Mutating a nanobody against a high-potential iron-sulfur protein

The target is the high-potential iron-sulfur protein from Betaproteobacteria: MQTSRRQFMIVAASLASSAALLSKESQAAEMLSESDPTAQTLGYKENATKVDKAKFPKYQAGEACDNCSLYQGKAGAANGPCPIYAGKLVAAKGWCNAYVKKA

The starting nanobody, numbered sequentially along its chain: QVQLQESGGGLVQAGGSLRLSCAASGRISSLLFMGWFRQAPGKEREFVAAIIFIIGTINYADSVKGRFTISRDNAKNTVYLQMNSLKPEDTAVYYCAALMTTKRGRLSLYWGQGTQVTVSS

A model of the two together, with the target as the first chain:
């Protein structure tokens, strides 16, 4: 048992305050949503292994944003900008049908 | 073969305007994206503006919103970049880029040779 019930309630209230701050910043993070209309059209997944291969048969294992010619994230970063999505952040291990292997 | 030809670059004073054009030619089956990137000396190539043809949206980098306008010629595979209120920070080589499939169906990213834009103070 880590904490008493009263301390747990205090921690929960603090998390609720953090959730409110997240609401104010959700669009400022500029992270691409898989529900974005362009993302859906191009089959974007934050995890390349979850790509719908029946719909996007050109996907090959090993392809990901961090080895795509359009990706503008730094090496080793978890995410980075992509111009297809107006510079919104895409997951480095994600994929979409705009994938072009880095030369 | 697909070719992208840029034109319209040059030297302009701060506050001035330039209009870039990019014509895509060759065997084009499907055009997904056409737009502009720029690269200043010693910097990475950065996104400027694009038309996403699949859903008909236009995207701009924050640094150019309100000053630059991308448009297309509906009769041609040509896009234009109207650049107003130019700043010295806009100095770069501007590259046209197109993401498209050809007759063989392979999705590829094509680049133009670039056109220099120099904005003097």

Every structure and outcome here is computed, and no binding has been measured.

The first step is Leu107Arg in the nanobody's CDR3. The starting design has no reliable placement on the target, so the leucine's contacts are unknown. The mutant is predicted to bind better and becomes the incumbent. Arg107 hydrogen-bonds to target Asn97 and to the backbone of Asn97 and Tyr99, and lies against Tyr99. Hydrogen-bond donors, which a leucine side chain lacks, probably help anchor the loop.

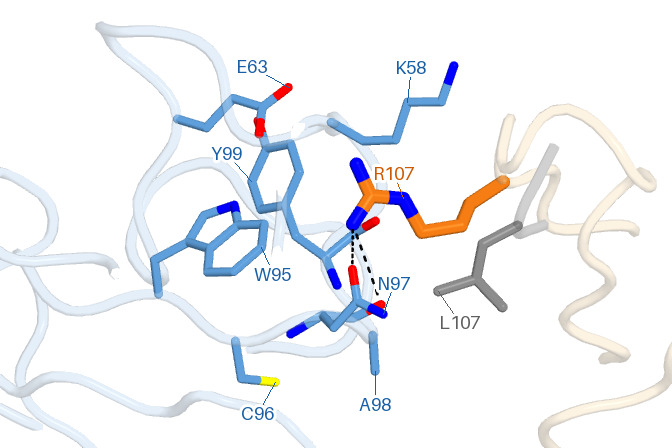
Leu107Arg near target Asn97 and Tyr99, with the old side chain gray, the new one orange and target residues blue. In every panel, a dashed line is a polar contact in that particular model; the description keeps to bonds found in a majority of the models.

Step two combines Phe33Val in CDR1, Asn59Phe in CDR2 and Arg107Ile. Phe33 rests on target Pro83 and Ile84, Asn59 bonds to their backbone and touches Ala86, and Arg107 holds its new bonds. This variant is expected to be a far weaker binder, and cannot be placed reliably. An aromatic ring and both polar anchors go at once, so the blame cannot be apportioned.

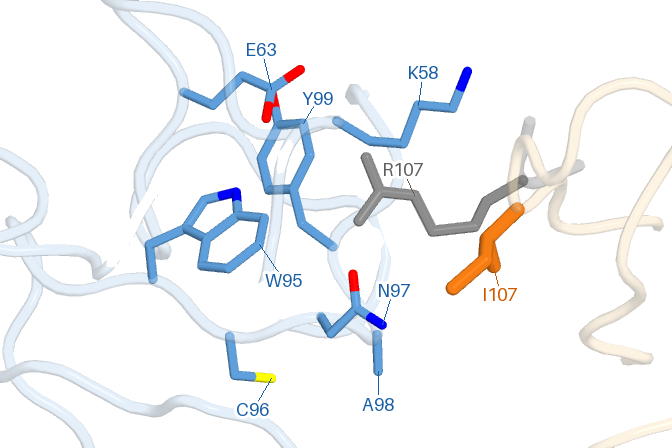
Arg107Ile laid onto the earlier pose, near target Asn97 and Tyr99.

Next, Phe33His alters the ring on target Pro83 and Ile84, while Leu109Met replaces a CDR3 leucine touching target Leu70 and Val100. The pair is predicted to bind much worse, with no dependable pose. Histidine is more polar and methionine more flexible, and either could suit these nonpolar patches less well.

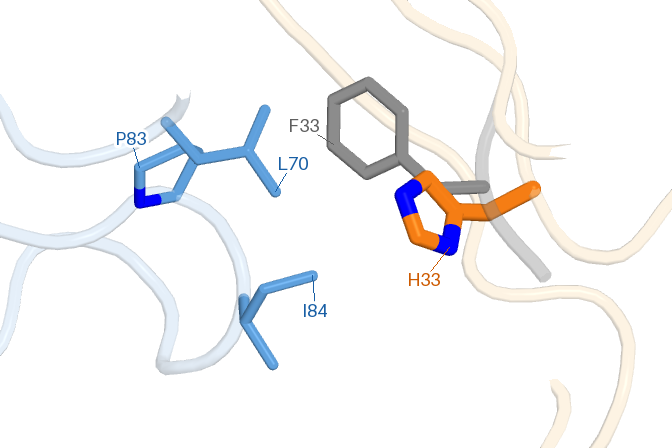
Phe33His laid onto the earlier pose, beside target Leu70, Pro83 and Ile84.

Step four brings Ile55Asp, Asn59Tyr and Arg107Glu. Ile55, in CDR2, touches target Thr38, and the other two supply the backbone hydrogen bonds. A far weaker binder is expected, and its position is uncertain. Glutamate cannot donate to backbone carbonyls as arginine can, though the other mutations may matter as much.

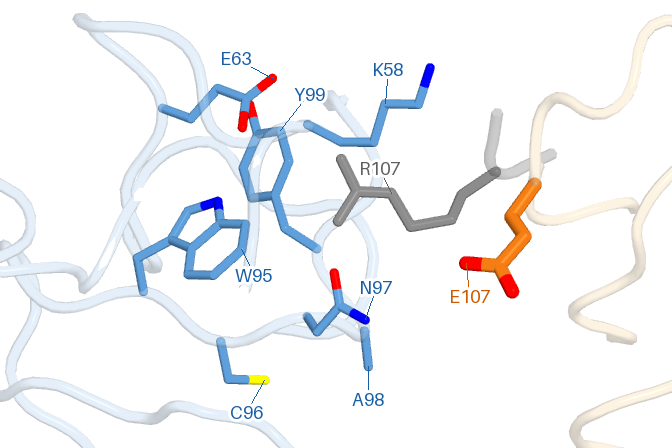
Arg107Glu laid onto the earlier pose, near target Glu63, Asn97 and Tyr99.

Leu32Phe then changes a CDR1 residue with no consistent target contact. The design is predicted to bind better and takes over as incumbent. Phe32 reaches target Ala98, suggesting that the ring fills space leucine left empty. The gain comes even though Phe33 loses target Pro83 and Arg107 loses its bond to the Tyr99 backbone.

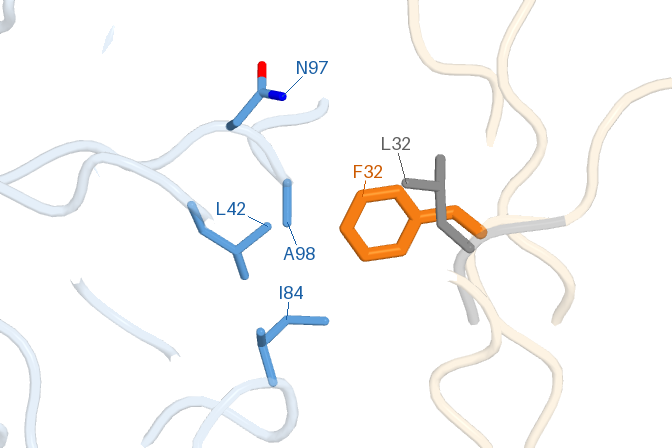
Leu32Phe beside target Leu42, Ile84, Asn97 and Ala98.

Step six, Ile55Pro, replaces the side chain now lying against the target's helical Thr38 and Thr41. It is predicted to bind far worse, and no trustworthy pose emerges. Proline removes the branched side chain and constrains the backbone, so it may distort CDR2.

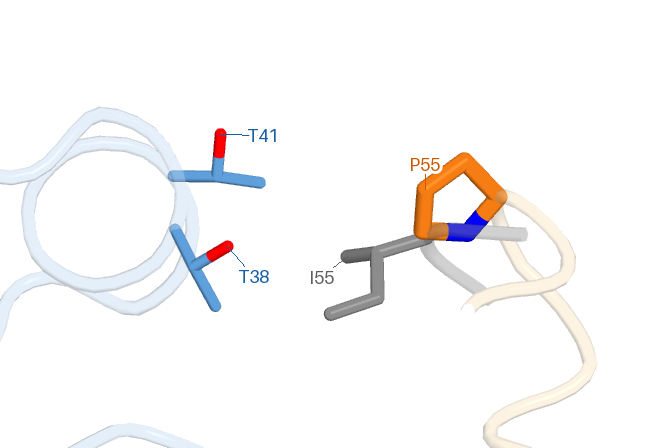
Ile55Pro laid onto the earlier pose, beside target Thr38 and Thr41.

Phe33Trp, Arg104Gly and Arg107Asn come together in step seven. Phe33 touches target Ile84, and Arg104 has no lasting partner. Arg107 contacts target Asn97 and Val100, but sits near the like-charged Lys58. The result is expected to be a much stronger binder, and all three are carried forward.

In a shifted pose, Trp33 keeps Ile84, Gly104 remains unengaged, and Asn107 bonds to the backbone of target Asn97, Ala98 and Tyr99. The nanobody's Phe32 gains Asn97, framework Phe47 gains Ala86, and Arg106 bonds to the Lys58 backbone, while Asn59 loses its bond to Pro83. A neutral amide plausibly satisfies the target's backbone without repelling Lys58, but no mutation here is tested alone.

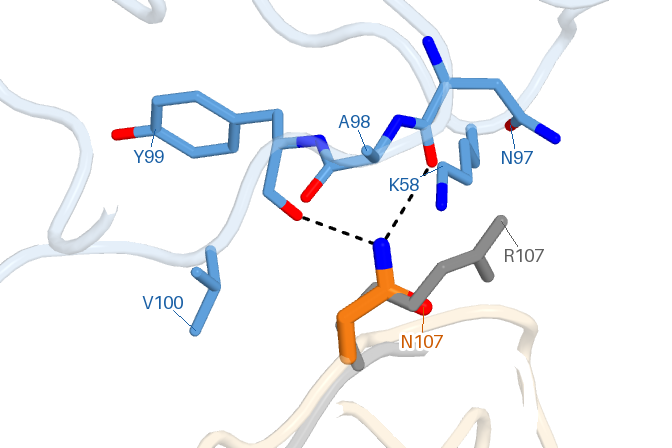
Arg107Asn beside target Lys58, Asn97, Ala98, Tyr99 and Val100.

Step eight pairs Leu99Val with Ser108His, both in CDR3. Leu99 contacts target Leu70, Ala98 and Val100, whereas Ser108 only grazes Val100. Predicted to bind better, this becomes the incumbent. The pose moves again: Val99 keeps Leu70 and Val100, His108 remains peripheral, and Asn107 now also rests on Val100. The shorter valine may let the loop seat more snugly, although the two effects are not separated.

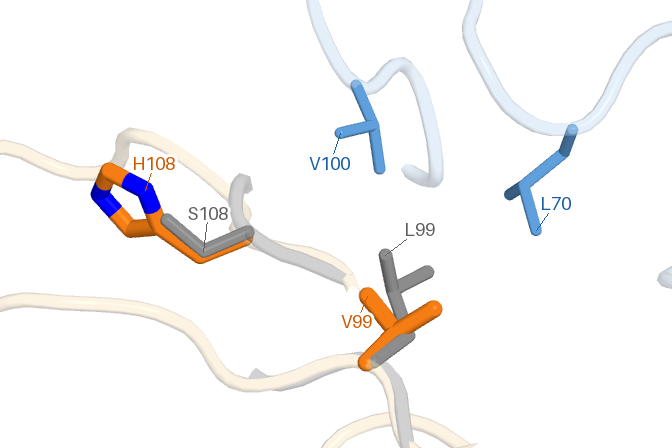
Leu99Val and Ser108His near target Leu70 and Val100, with the old binder laid onto the new pose.

Val99Ser next puts a hydroxyl where valine meets target Leu70 and Val100. The mutant is expected to be a far weaker binder. Serine only brushes Val100, Asn107 comes off that residue, and Leu109 loses target Ser69. Trp33 picks up Leu70, evidently without compensating. A small polar group seems a poor filler for this hydrophobic site.

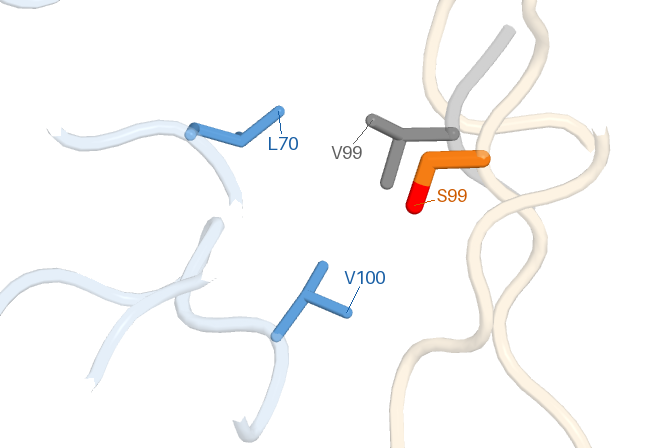
Val99Ser beside target Leu70 and Val100.

Step ten tries Trp33Phe and His108Arg. The tryptophan spans target Pro83 and Ile84, and the histidine skims Val100. This design is predicted to bind worse. Phe33 keeps only Ile84, and Arg108 stays marginal. The nanobody's Ile52 gains Ile84 and Asn59 regains the Pro83 backbone, but Phe32, Phe47 and Leu109 lose target Leu42, Ala86 and Ser69 respectively. The smaller ring is the likelier cause, though arginine cannot be excluded.

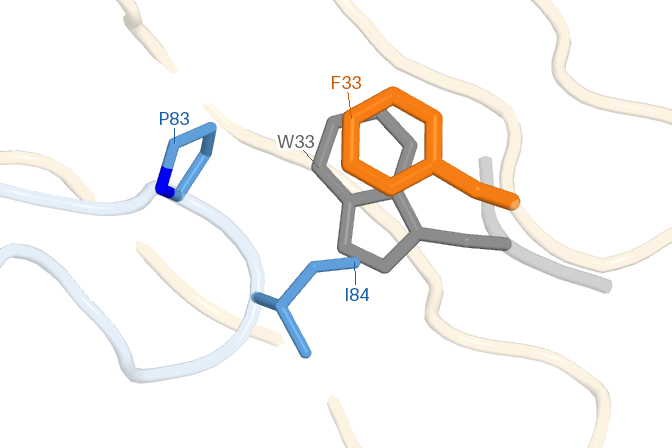
Trp33Phe beside target Pro83 and Ile84.

Phe32Trp, Asn59His and Val99Leu follow. Phe32 sits against target Leu42, Asn97 and Ala98, Asn59 bonds to the Ile84 backbone and touches Ala86, and Val99 meets Leu70 and Val100. The expectation is a much weaker binder. Trp32 retains only Ala98, His59 loses the hydrogen bond, and Leu99 makes merely glancing contacts. Asn107 and Leu109 also lose packing. All three replacements are larger, so crowding may be holding the surfaces apart.

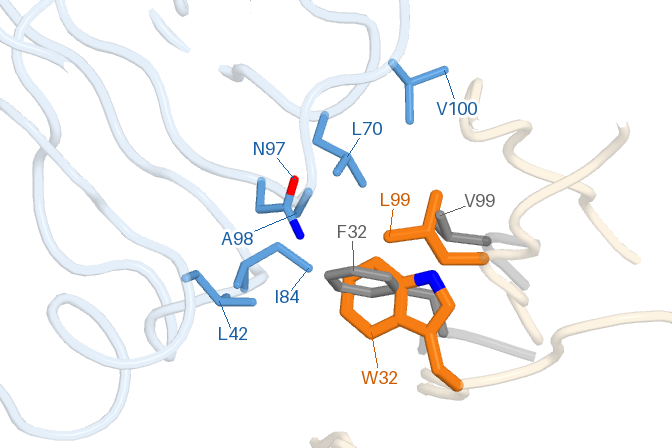
Phe32Trp and Val99Leu among target Leu42, Leu70, Asn97, Ala98 and Val100.

Step twelve is Ser29Asp, at a CDR1 position without a regular target partner. It is predicted to bind about as well as the incumbent, which stays. Aspartate finds no partner either, so its charge presumably faces solvent.

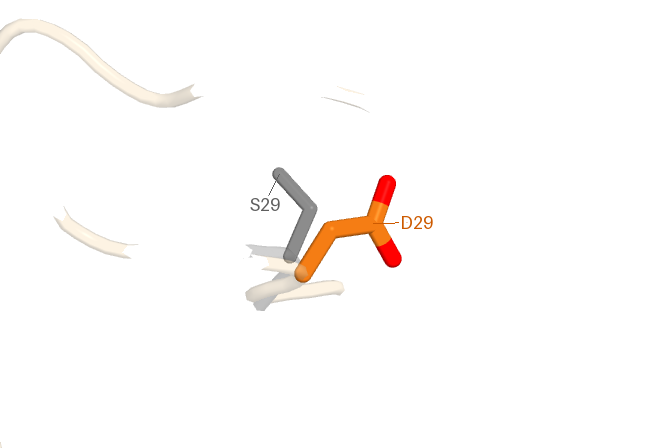
Ser29Asp, with no target residue near enough to be drawn.

His108Ile swaps the residue at the edge of target Val100. The variant is expected to be neither a stronger nor a weaker binder, and is not kept. Isoleucine makes the same faint contact, suggesting that this position matters little and that valine probably drove the gain in step eight.

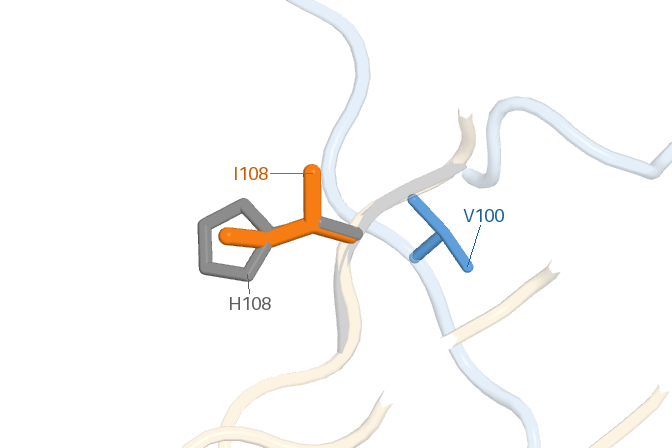
His108Ile beside target Val100.

Val99Gly removes the side chain lying against target Leu70 and Val100. The mutant is predicted to bind far worse. Glycine makes no sustained contact, and as with serine, Trp33 gains Leu70 while Asn107 loses Val100. The valine's nonpolar bulk appears to support neighbouring contacts as well as its own.

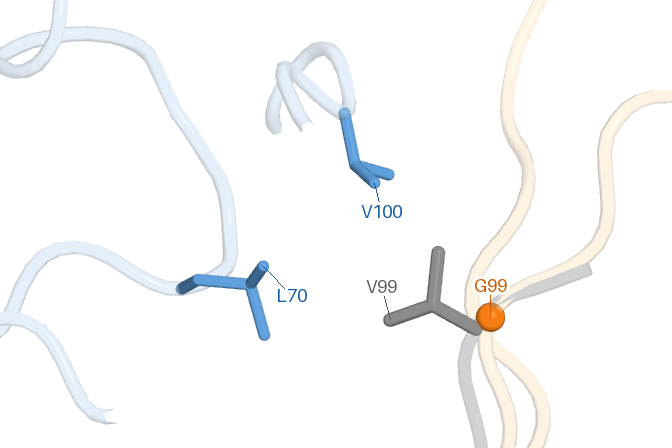
Val99Gly beside target Leu70 and Val100.

Step fifteen combines Asn107Ile and Leu109Gln. Asn107 bonds to the target backbone from Asn97 to Tyr99 and touches Val100, while Leu109 covers Ser69 and Leu70. A far weaker binder is expected, with no credible placement. Isoleucine cannot make those side-chain hydrogen bonds, and glutamine brings polarity against Leu70. Either could be responsible.

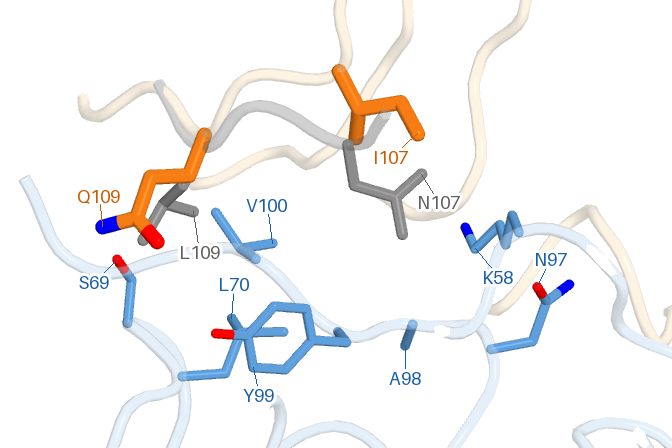
Asn107Ile and Leu109Gln laid onto the earlier pose, near target Ser69, Leu70 and Asn97 to Val100.

Phe32Trp is then made alone, enlarging the ring against target Leu42, Asn97 and Ala98. It is predicted to bind much worse. The pose shifts, leaving Trp32 on Ile84 and Ala98. Asn59 loses its backbone bond, and both Val99 and Asn107 lose target Val100. The indole is probably too large here, which could by itself account for step eleven.

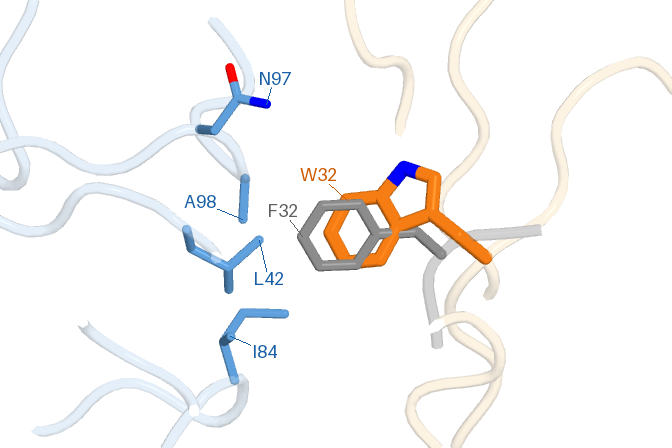
Phe32Trp beside target Leu42, Ile84, Asn97 and Ala98.

Ile52Thr changes a CDR2 residue in only light contact with target Thr38 and Ile84. The mutant is expected to be a far weaker binder. Thr52 still grazes Ile84, but Asn59 loses its bond there, Asn107 loses target Val100, and Leu109 loses Ser69. The residue's own contacts do not explain so large an effect; isoleucine may brace the surrounding loops.

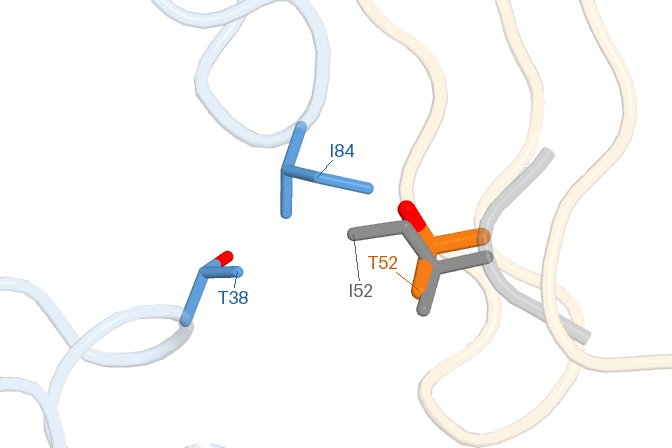
Ile52Thr near target Thr38 and Ile84.

The best design is therefore the incumbent from step eight, carrying Leu32Phe, Phe33Trp, Leu99Val, Arg104Gly, Leu107Asn and Ser108His. It is predicted to bind far better than the start, with a confidently modelled interface.

Its sequence is: QVQLQESGGGLVQAGGSLRLSCAASGRISSLFWMGWFRQAPGKEREFVAAIIFIIGTINYADSVKGRFTISRDNAKNTVYLQMNSLKPEDTAVYYCAAVMTTKGGRNHLYWGQGTQVTVSS

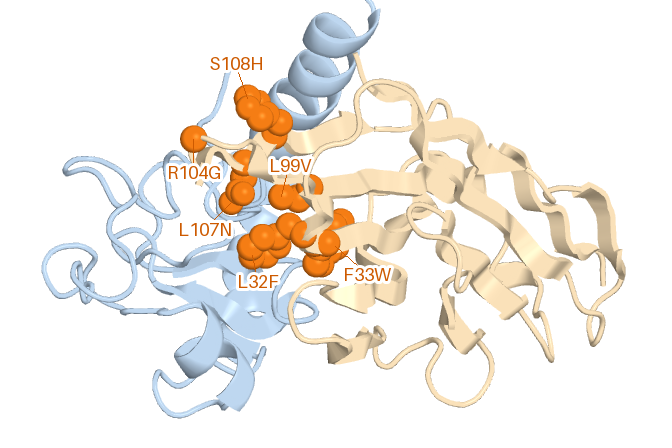
The final complex, with the target pale blue, the binder pale orange and side chains that differ from the start as orange spheres.

The predictions favor a binder that combines closely fitted hydrophobic side chains with hydrogen bonds to the target's loop backbone. Nanobody position 32 does best with phenylalanine against target Leu42, Asn97 and Ala98, leucine seeming too small and tryptophan too large. Position 33 appears to prefer tryptophan over target Pro83 and Ile84, alongside framework Phe37 and Phe47. Target Leu70 and Val100 call for a compact hydrophobe such as valine at 99, with Leu109 covering Ser69 and Leu70.

The favored polar anchors are Asn107, along the target backbone from Asn97 to Tyr99, and Asn59, on the Ile84 backbone, although replacements for these asparagines were tried only with other mutations. Gly105 and Arg106 add hydrogen bonds to target Lys58, and Arg106 forms a salt bridge with Glu63. Positions 29 and 108 look tolerant. The predictions argue against serine or glycine at 99, proline at 55, threonine at 52 and, more tentatively, hydrophobic or acidic residues at 107.